Interviewer: The target is a phage tail protein from Enterobacterales, with this sequence: MNIYFYSASMNQFYPTVLLDAYRANGVLPDDIKPVDDDMALEFLGVPPEGMKRVVGSNGLPTWGMAN

The starting design is an 80-residue minibinder: SPLEYLLKQVAKHARNLLELAIKLRPSPEKKEEGEELLKSFDKVMKKVMKKEKATEEEKEELKKMIEKVEKFIVKEALED

Predicted starting complex, target first:
């Protein structure tokens, strides 16, 4: 079971245990997909210096330049 | 610990969802119920967030509170 889903349109992670709550509040994007726990750990963590999480061309999170 | 970090992030998500759910409810009784749950959640969250390492019992308590928050939000939506 994956801990998180990811939405490219929102560039945000959504905890699996809260998906029904997000849906009930009307704030769950329709493009969520499961992501590996290692990916979630990396891209929810502290960005490398001078970088920020961005949506990669494959629709998954990656690091990009902050400025 | 990477897993403790993820738990803390999930807790923050749960809190944000509960705040939104309280705002979405027109009933004063449901708002008060949600606010009481939020106070209980914050007590448990502070125990985990205050420490560099939370105990396994404290982490389990937070996981149970996250579940309570999720169920409250889902139940309230079904009752609308």

Designer: All the structures and outcomes here are computed predictions about the interface, not measurements.

Interviewer: What happens when the binder takes the edits L6I and E70G?

Designer: Predicted binding is about the same, so the starting design remains our template, the best design so far. In helix 1, I6 keeps leucine's contacts with target Y4 and L41 and adds target I3. In helix 3, E70 rests against target L18, near the like charge of target D20. Glycine removes that charge but also most of the packing, so gains and losses may cancel.

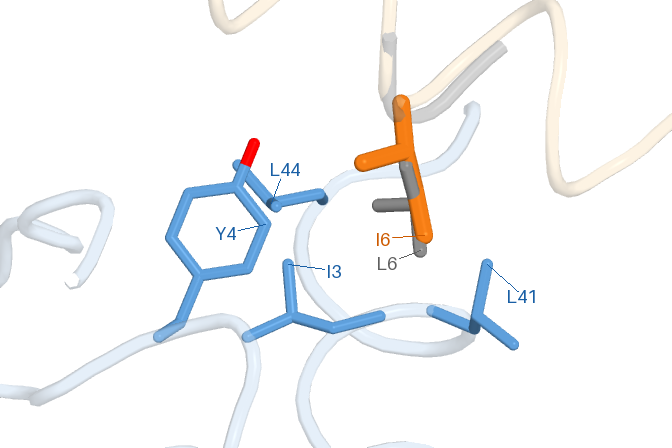
L6I beside target I3, Y4, L41 and L44, with the old side chain gray, the new one orange and target residues blue. Only one of the repeated predictions is pictured each time, with dashes for its possible hydrogen bonds; a bond that most other predictions lack is treated as absent in the text.

Interviewer: What about A14Y with L17I?

Designer: That mutant is predicted to bind far worse, and it has no reliable placement on the target. In the template's first helix, A14 touches target L18, while L17 nestles among target L18, A21, Y22 and N25 and hydrogen-bonds to N25 through its backbone. Tyrosine's bulk or isoleucine's branch near the backbone could spoil that fit, but their effects can't be separated.

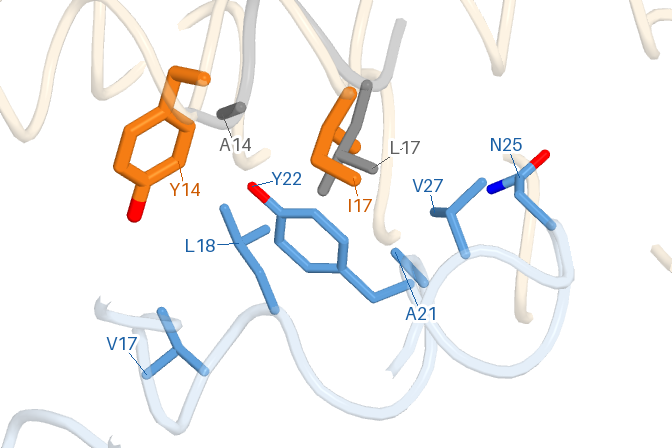
A14Y and L17I with target L18, A21, Y22 and N25.

Interviewer: And L17Y alone?

Designer: Predicted binding is far worse. No dependable arrangement emerges, so there are no new contacts to interpret. A large ring with a polar tip probably doesn't suit the space leucine fills.

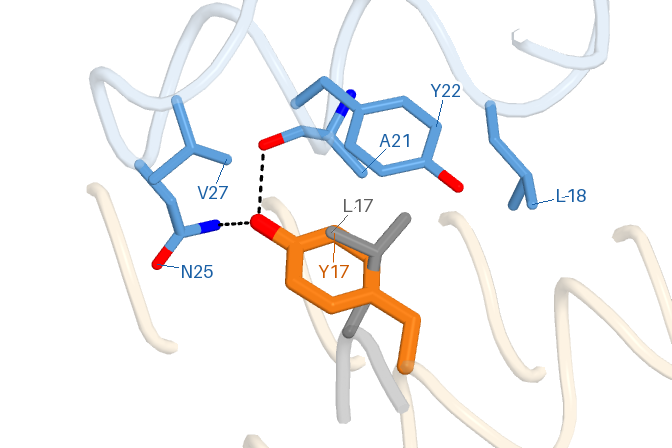
L17Y among target L18, A21, Y22, N25 and V27.

Interviewer: How does L17K with E70I fare?

Designer: This pair is expected to bind far worse, and its position on the target is uncertain. Lysine would put a charge into leucine's largely nonpolar surroundings, a plausible cost, although replacing E70 beside target L18 may contribute.

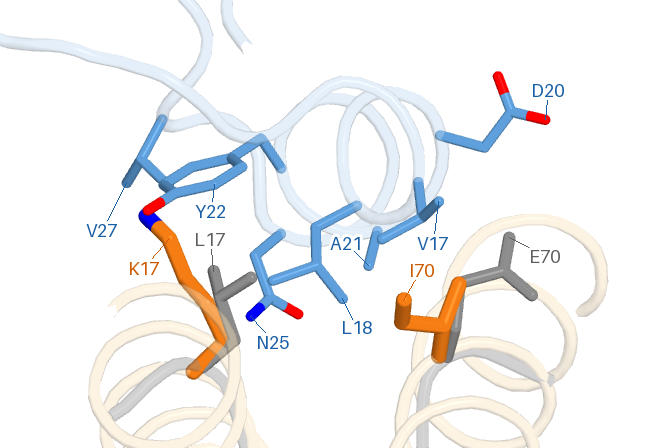
L17K and E70I laid onto the template's pose, near target L18, D20, A21 and Y22.

Interviewer: What do Y5R and V10I do?

Designer: Together they are predicted to bind far better, and this mutant becomes the template. Both sit in helix 1. R5 keeps tyrosine's hydrogen bond to the backbone of target L44 but gives up the packing there. V10 touches target Y4 and P15, whereas I10 retains only P15, and binder P2 loses target L41. These contacts don't explain the gain, and neither edit can take the credit alone.

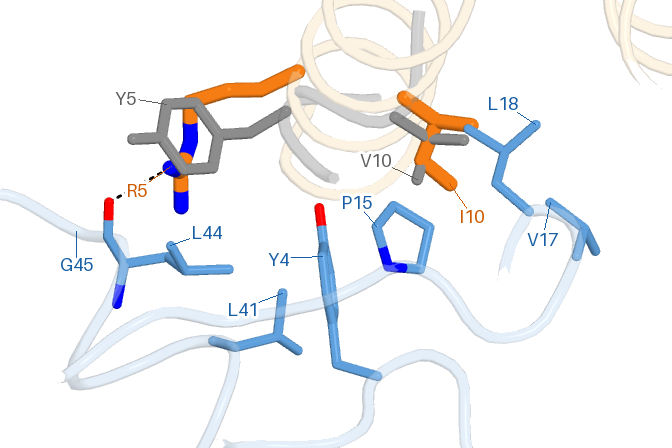
Y5R and V10I with target Y4, P15, L18, L41 and L44.

Interviewer: From that template, what about E70V?

Designer: The prediction is worse binding. Valine keeps target L18, adds target A21 and removes the charge near target D20, while binder I10 also reaches L18. However, binder H13 loses its hydrogen bond to target Y22, and binder L17 stops packing against target N25. The local gain may come at the expense of helix 1's fit.

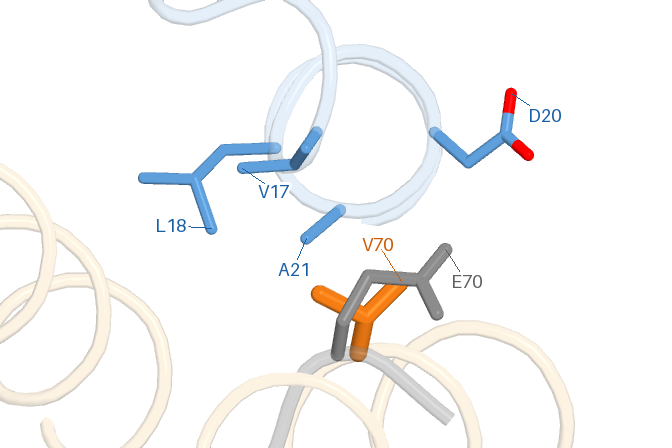
E70V beside target V17, L18, D20 and A21.

Interviewer: And E70M?

Designer: With methionine, the design is predicted to bind far worse. The side chain lies against target L18, D20 and A21, and binder I10 gains L18, but binder L17 again loses its packing with target N25. Hydrophobic bulk here may shift the neighboring helix, though the contacts hardly account for so large a drop.

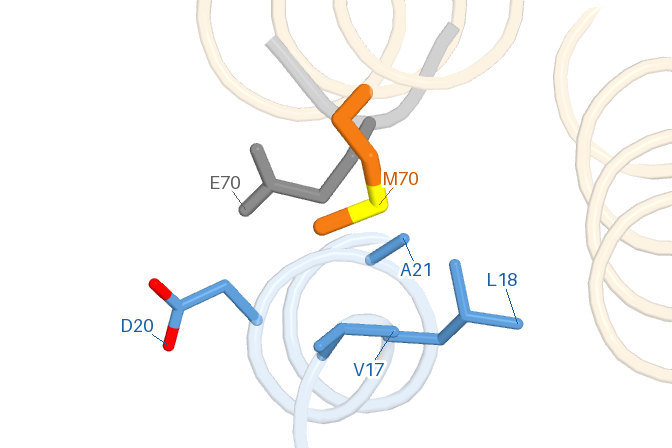
E70M beside target V17, L18, D20 and A21.

Interviewer: What comes of pairing L6I with H13R?

Designer: Far worse predicted binding, with no trustworthy bound arrangement. In the template, L6 touches target I3 and Y4, while H13 leans on target P15 and hydrogen-bonds to target Y22. Since L6I is tolerated in the earlier pair, the long, charged arginine is the likelier cause, but this mutant doesn't isolate it.

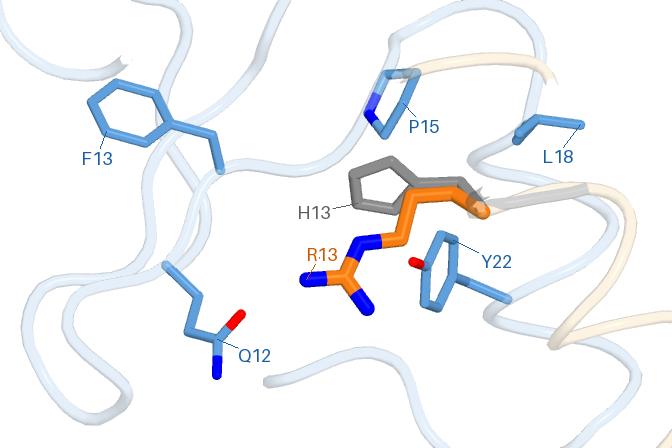
H13R laid onto the template's pose, with target F13, P15, L18 and Y22.

Interviewer: How about R5Q with E70S?

Designer: It is predicted to bind worse. Q5 loses arginine's hydrogen bond to the backbone of target L44 and finds no lasting partner. S70 only grazes target V17, L18 and A21, where glutamate sits firmly against L18. Either loss could matter.

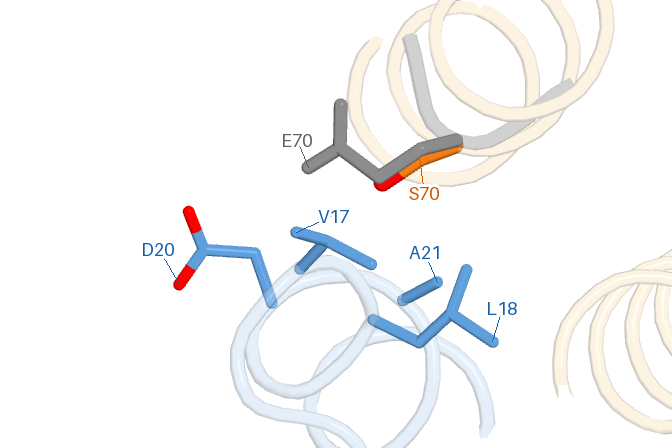
E70S near target V17, L18, D20 and A21.

Interviewer: And A14W with A77I?

Designer: Modelled binding is far worse. The template's A14 meets target L18, and A77, in helix 3, meets target A24. The mutant sits differently, with neither new side chain in steady contact. Small residues may be what lets these helices approach the target closely.

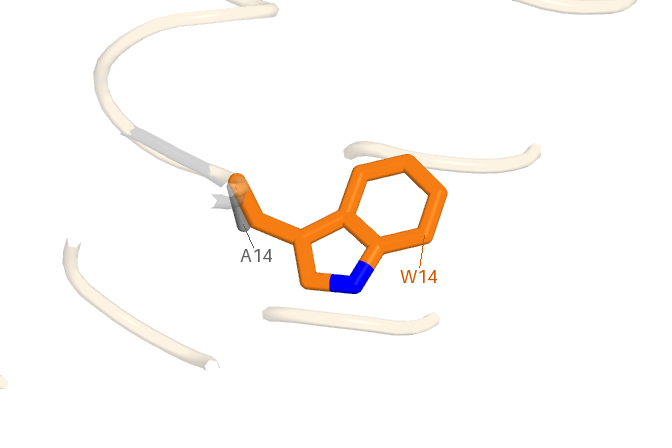
A14W with the old binder laid onto the new pose, and no target residue near enough to draw.

Interviewer: What does H13Q do?

Designer: This mutant is predicted to bind better and becomes the template, carrying Y5R and V10I along. Glutamine preserves histidine's packing on target P15 and hydrogen bond to target Y22, then adds hydrogen bonds to target Y4 and the backbone of target F13. Its flexible amide can both donate and accept, which likely suits these polar groups. Elsewhere, binder P2 regains target L41 and binder I10 gains target Y4, while binder L6 loses Y4.

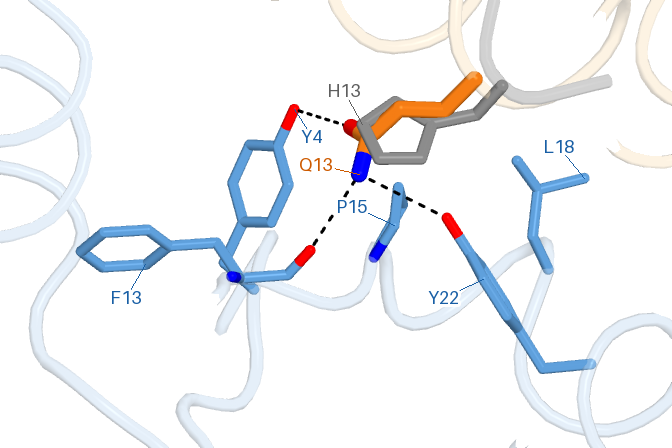
H13Q among target Y4, F13, P15, L18 and Y22.

Interviewer: What about L17N on this template?

Designer: Binding is expected to be far worse, and the binder can't be placed with confidence. Asparagine is roughly leucine's shape but polar, so the patch around target L18, A21 and Y22 seems to need a greasy side chain as well as a fitting one.

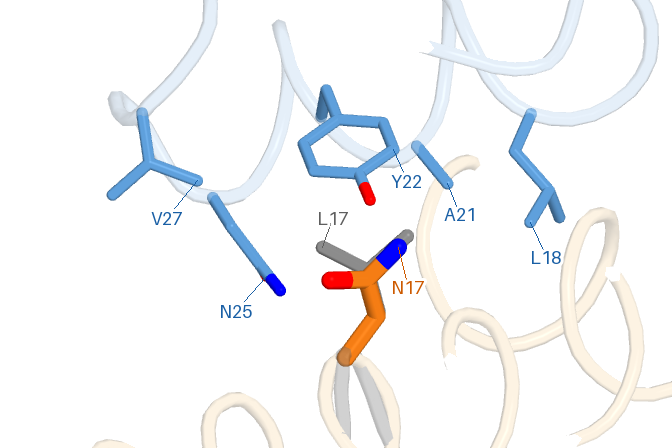
L17N laid onto the template's pose, with target L18, A21, Y22 and N25.

Interviewer: And E70W?

Designer: Tryptophan is predicted to make binding far worse, leaving no reliable pose. Its double ring may be too large for glutamate's place beside target L18, consistent with the poor showing of valine and methionine as hydrophobic replacements.

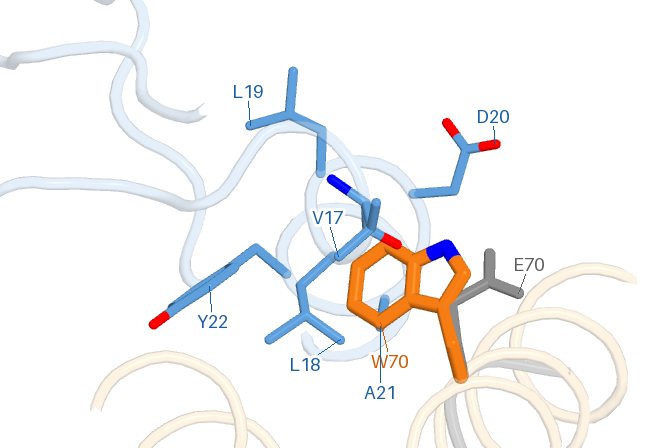
E70W laid onto the template's pose, near target V17, L18, D20 and A21.

Interviewer: How does L17E turn out?

Designer: It is predicted to bind far worse, with no convincing fit to the target. Taking leucine's place against target L18, A21 and Y22 would partly bury a carboxylate, and stripping water from a charge is usually costly.

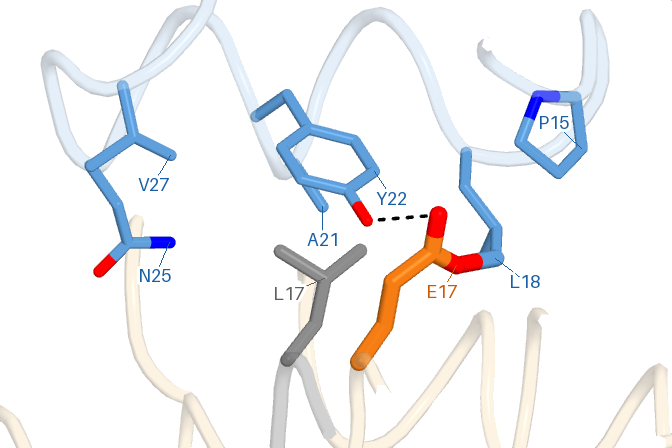
L17E with target L18, A21, Y22, N25 and V27.

Interviewer: What happens with P2D and I73Y?

Designer: The computed result is far worse binding. At the start of helix 1, D2 still touches target L41, as proline does. In helix 3, I73 packs against target A21, but Y73 merely brushes target A24. Binder L17 also loses its backbone hydrogen bond to target N25, and binder E70 comes off target L18. The ring may wedge the surfaces apart, though P2D can't be cleared.

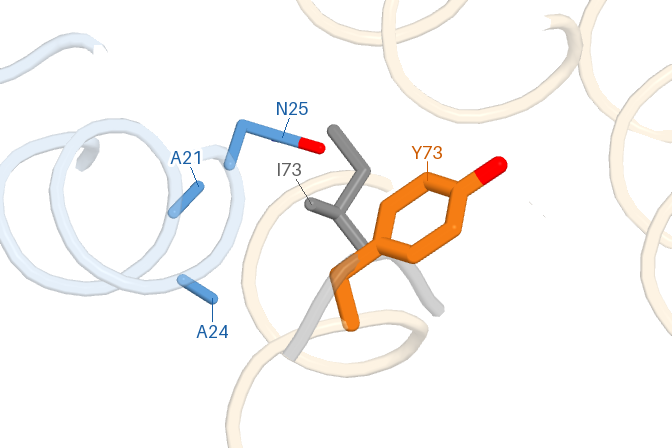
I73Y near target A21, A24 and N25.

Interviewer: And Q9Y?

Designer: That mutant is predicted to bind worse. Q9, in helix 1, only skims target Y4 and L44. Tyrosine packs against both, plus target F13 and P15, and hydrogen-bonds to target Q12 and the F13 backbone. Binder L6 also trades target I3 for Y4 and L44. But binder Q13 loses its hydrogen bonds to target Y4 and F13, so the ring seems to displace interactions worth more than those it brings.

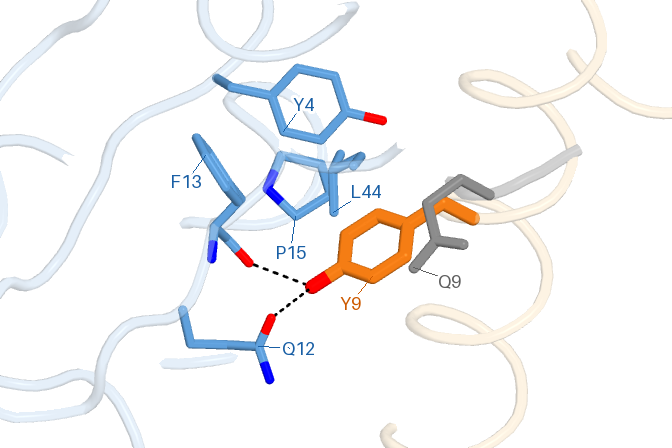
Q9Y among target Y4, Q12, F13, P15 and L44.

Interviewer: What about I10L with E29D?

Designer: Predicted binding becomes far worse, and the binder sits differently. I10 rests on target Y4, P15 and L18, whereas L10 meets target Y14, Y22 and V27. Binder position 29, in helix 2, has no lasting target contact either way. That points to side-chain shape at position 10, although aspartate could also weaken its own helix.

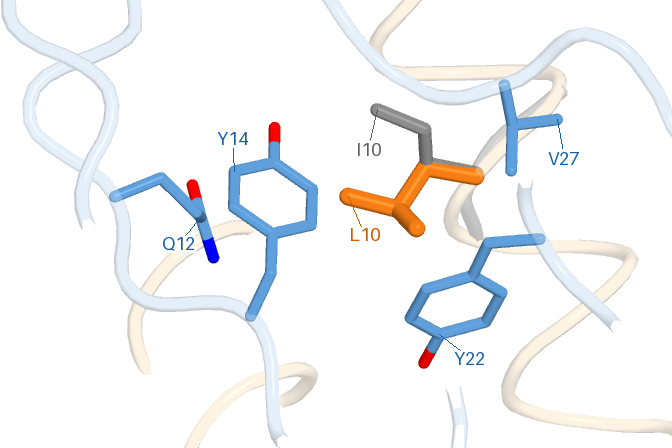
I10L with the old binder laid onto the new pose, near target Q12, Y14, Y22 and V27.

Interviewer: And L17F?

Designer: With phenylalanine, it is predicted to bind far worse. The ring keeps target A21, Y22 and N25 but loses target L18 and the backbone hydrogen bond to N25. Binder Q13 loses its bond to target Y22, and binder L20 comes away from target N25 and V27. New contacts from binder L6 to target Y4 and binder V74 to target A21 don't compensate. Being hydrophobic is apparently not enough without leucine's shape.

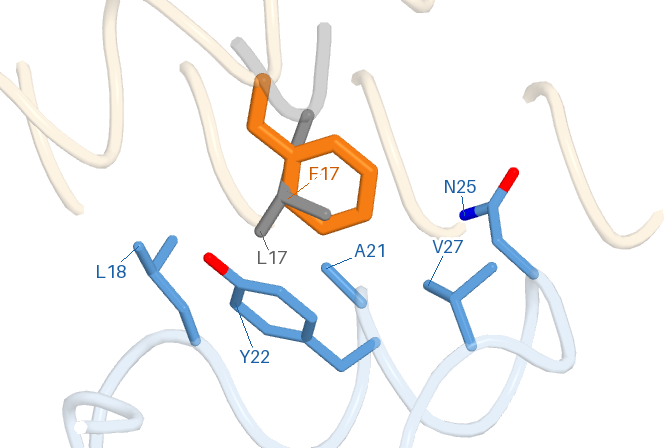
L17F among target L18, A21, Y22, N25 and V27.

Interviewer: Which design comes out best overall?

Designer: The one carrying Y5R, V10I and H13Q, which is predicted to bind far better than the start and has a confidently modelled interface. Its sequence is: SPLERLLKQIAKQARNLLELAIKLRPSPEKKEEGEELLKSFDKVMKKVMKKEKATEEEKEELKKMIEKVEKFIVKEALED

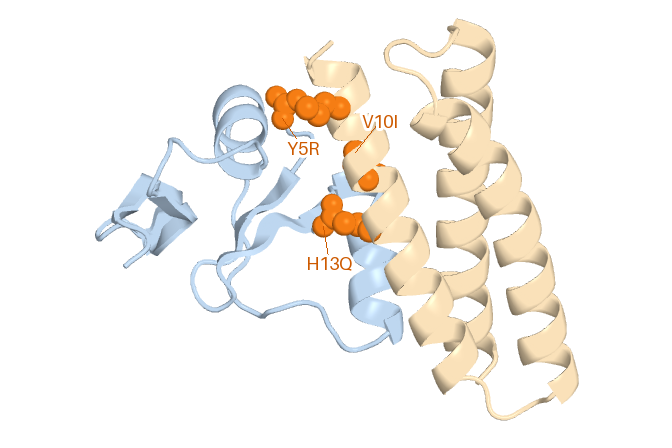
The whole final complex, with the target pale blue, the binder pale orange and the side chains changed by Y5R, V10I and H13Q as orange spheres.

Interviewer: So what does this target want from a binder?

Designer: The predictions favor closely fitted aliphatic side chains around a hydrogen-bonding residue on helix 1. That means isoleucine at binder position 10, against target Y4, P15 and L18, and glutamine at 13, bonding to target Y4, Y22 and the F13 backbone. It also means leucine at 17, among target L18, A21, Y22 and N25, where every mutant with a replacement is predicted to bind far worse. Binder P2 and L6 cover target L41 at one end, and binder L20 and L24 meet target N25 at the other. Binder R5 arrives together with I10 and isn't among the final steady contacts, so its own value is uncertain.

On helix 3, they favor keeping I73, V74 and A77 against target A21, D20 and A24, respectively. Binder E70 does better than every lone hydrophobic replacement tried, despite the nearby like charge. The predictions argue against aromatic, polar or charged residues at binder position 17, and against a ring at 9 that competes with Q13. Less certainly, because those edits come in pairs, they also discourage extra bulk at 14, 73 and 77.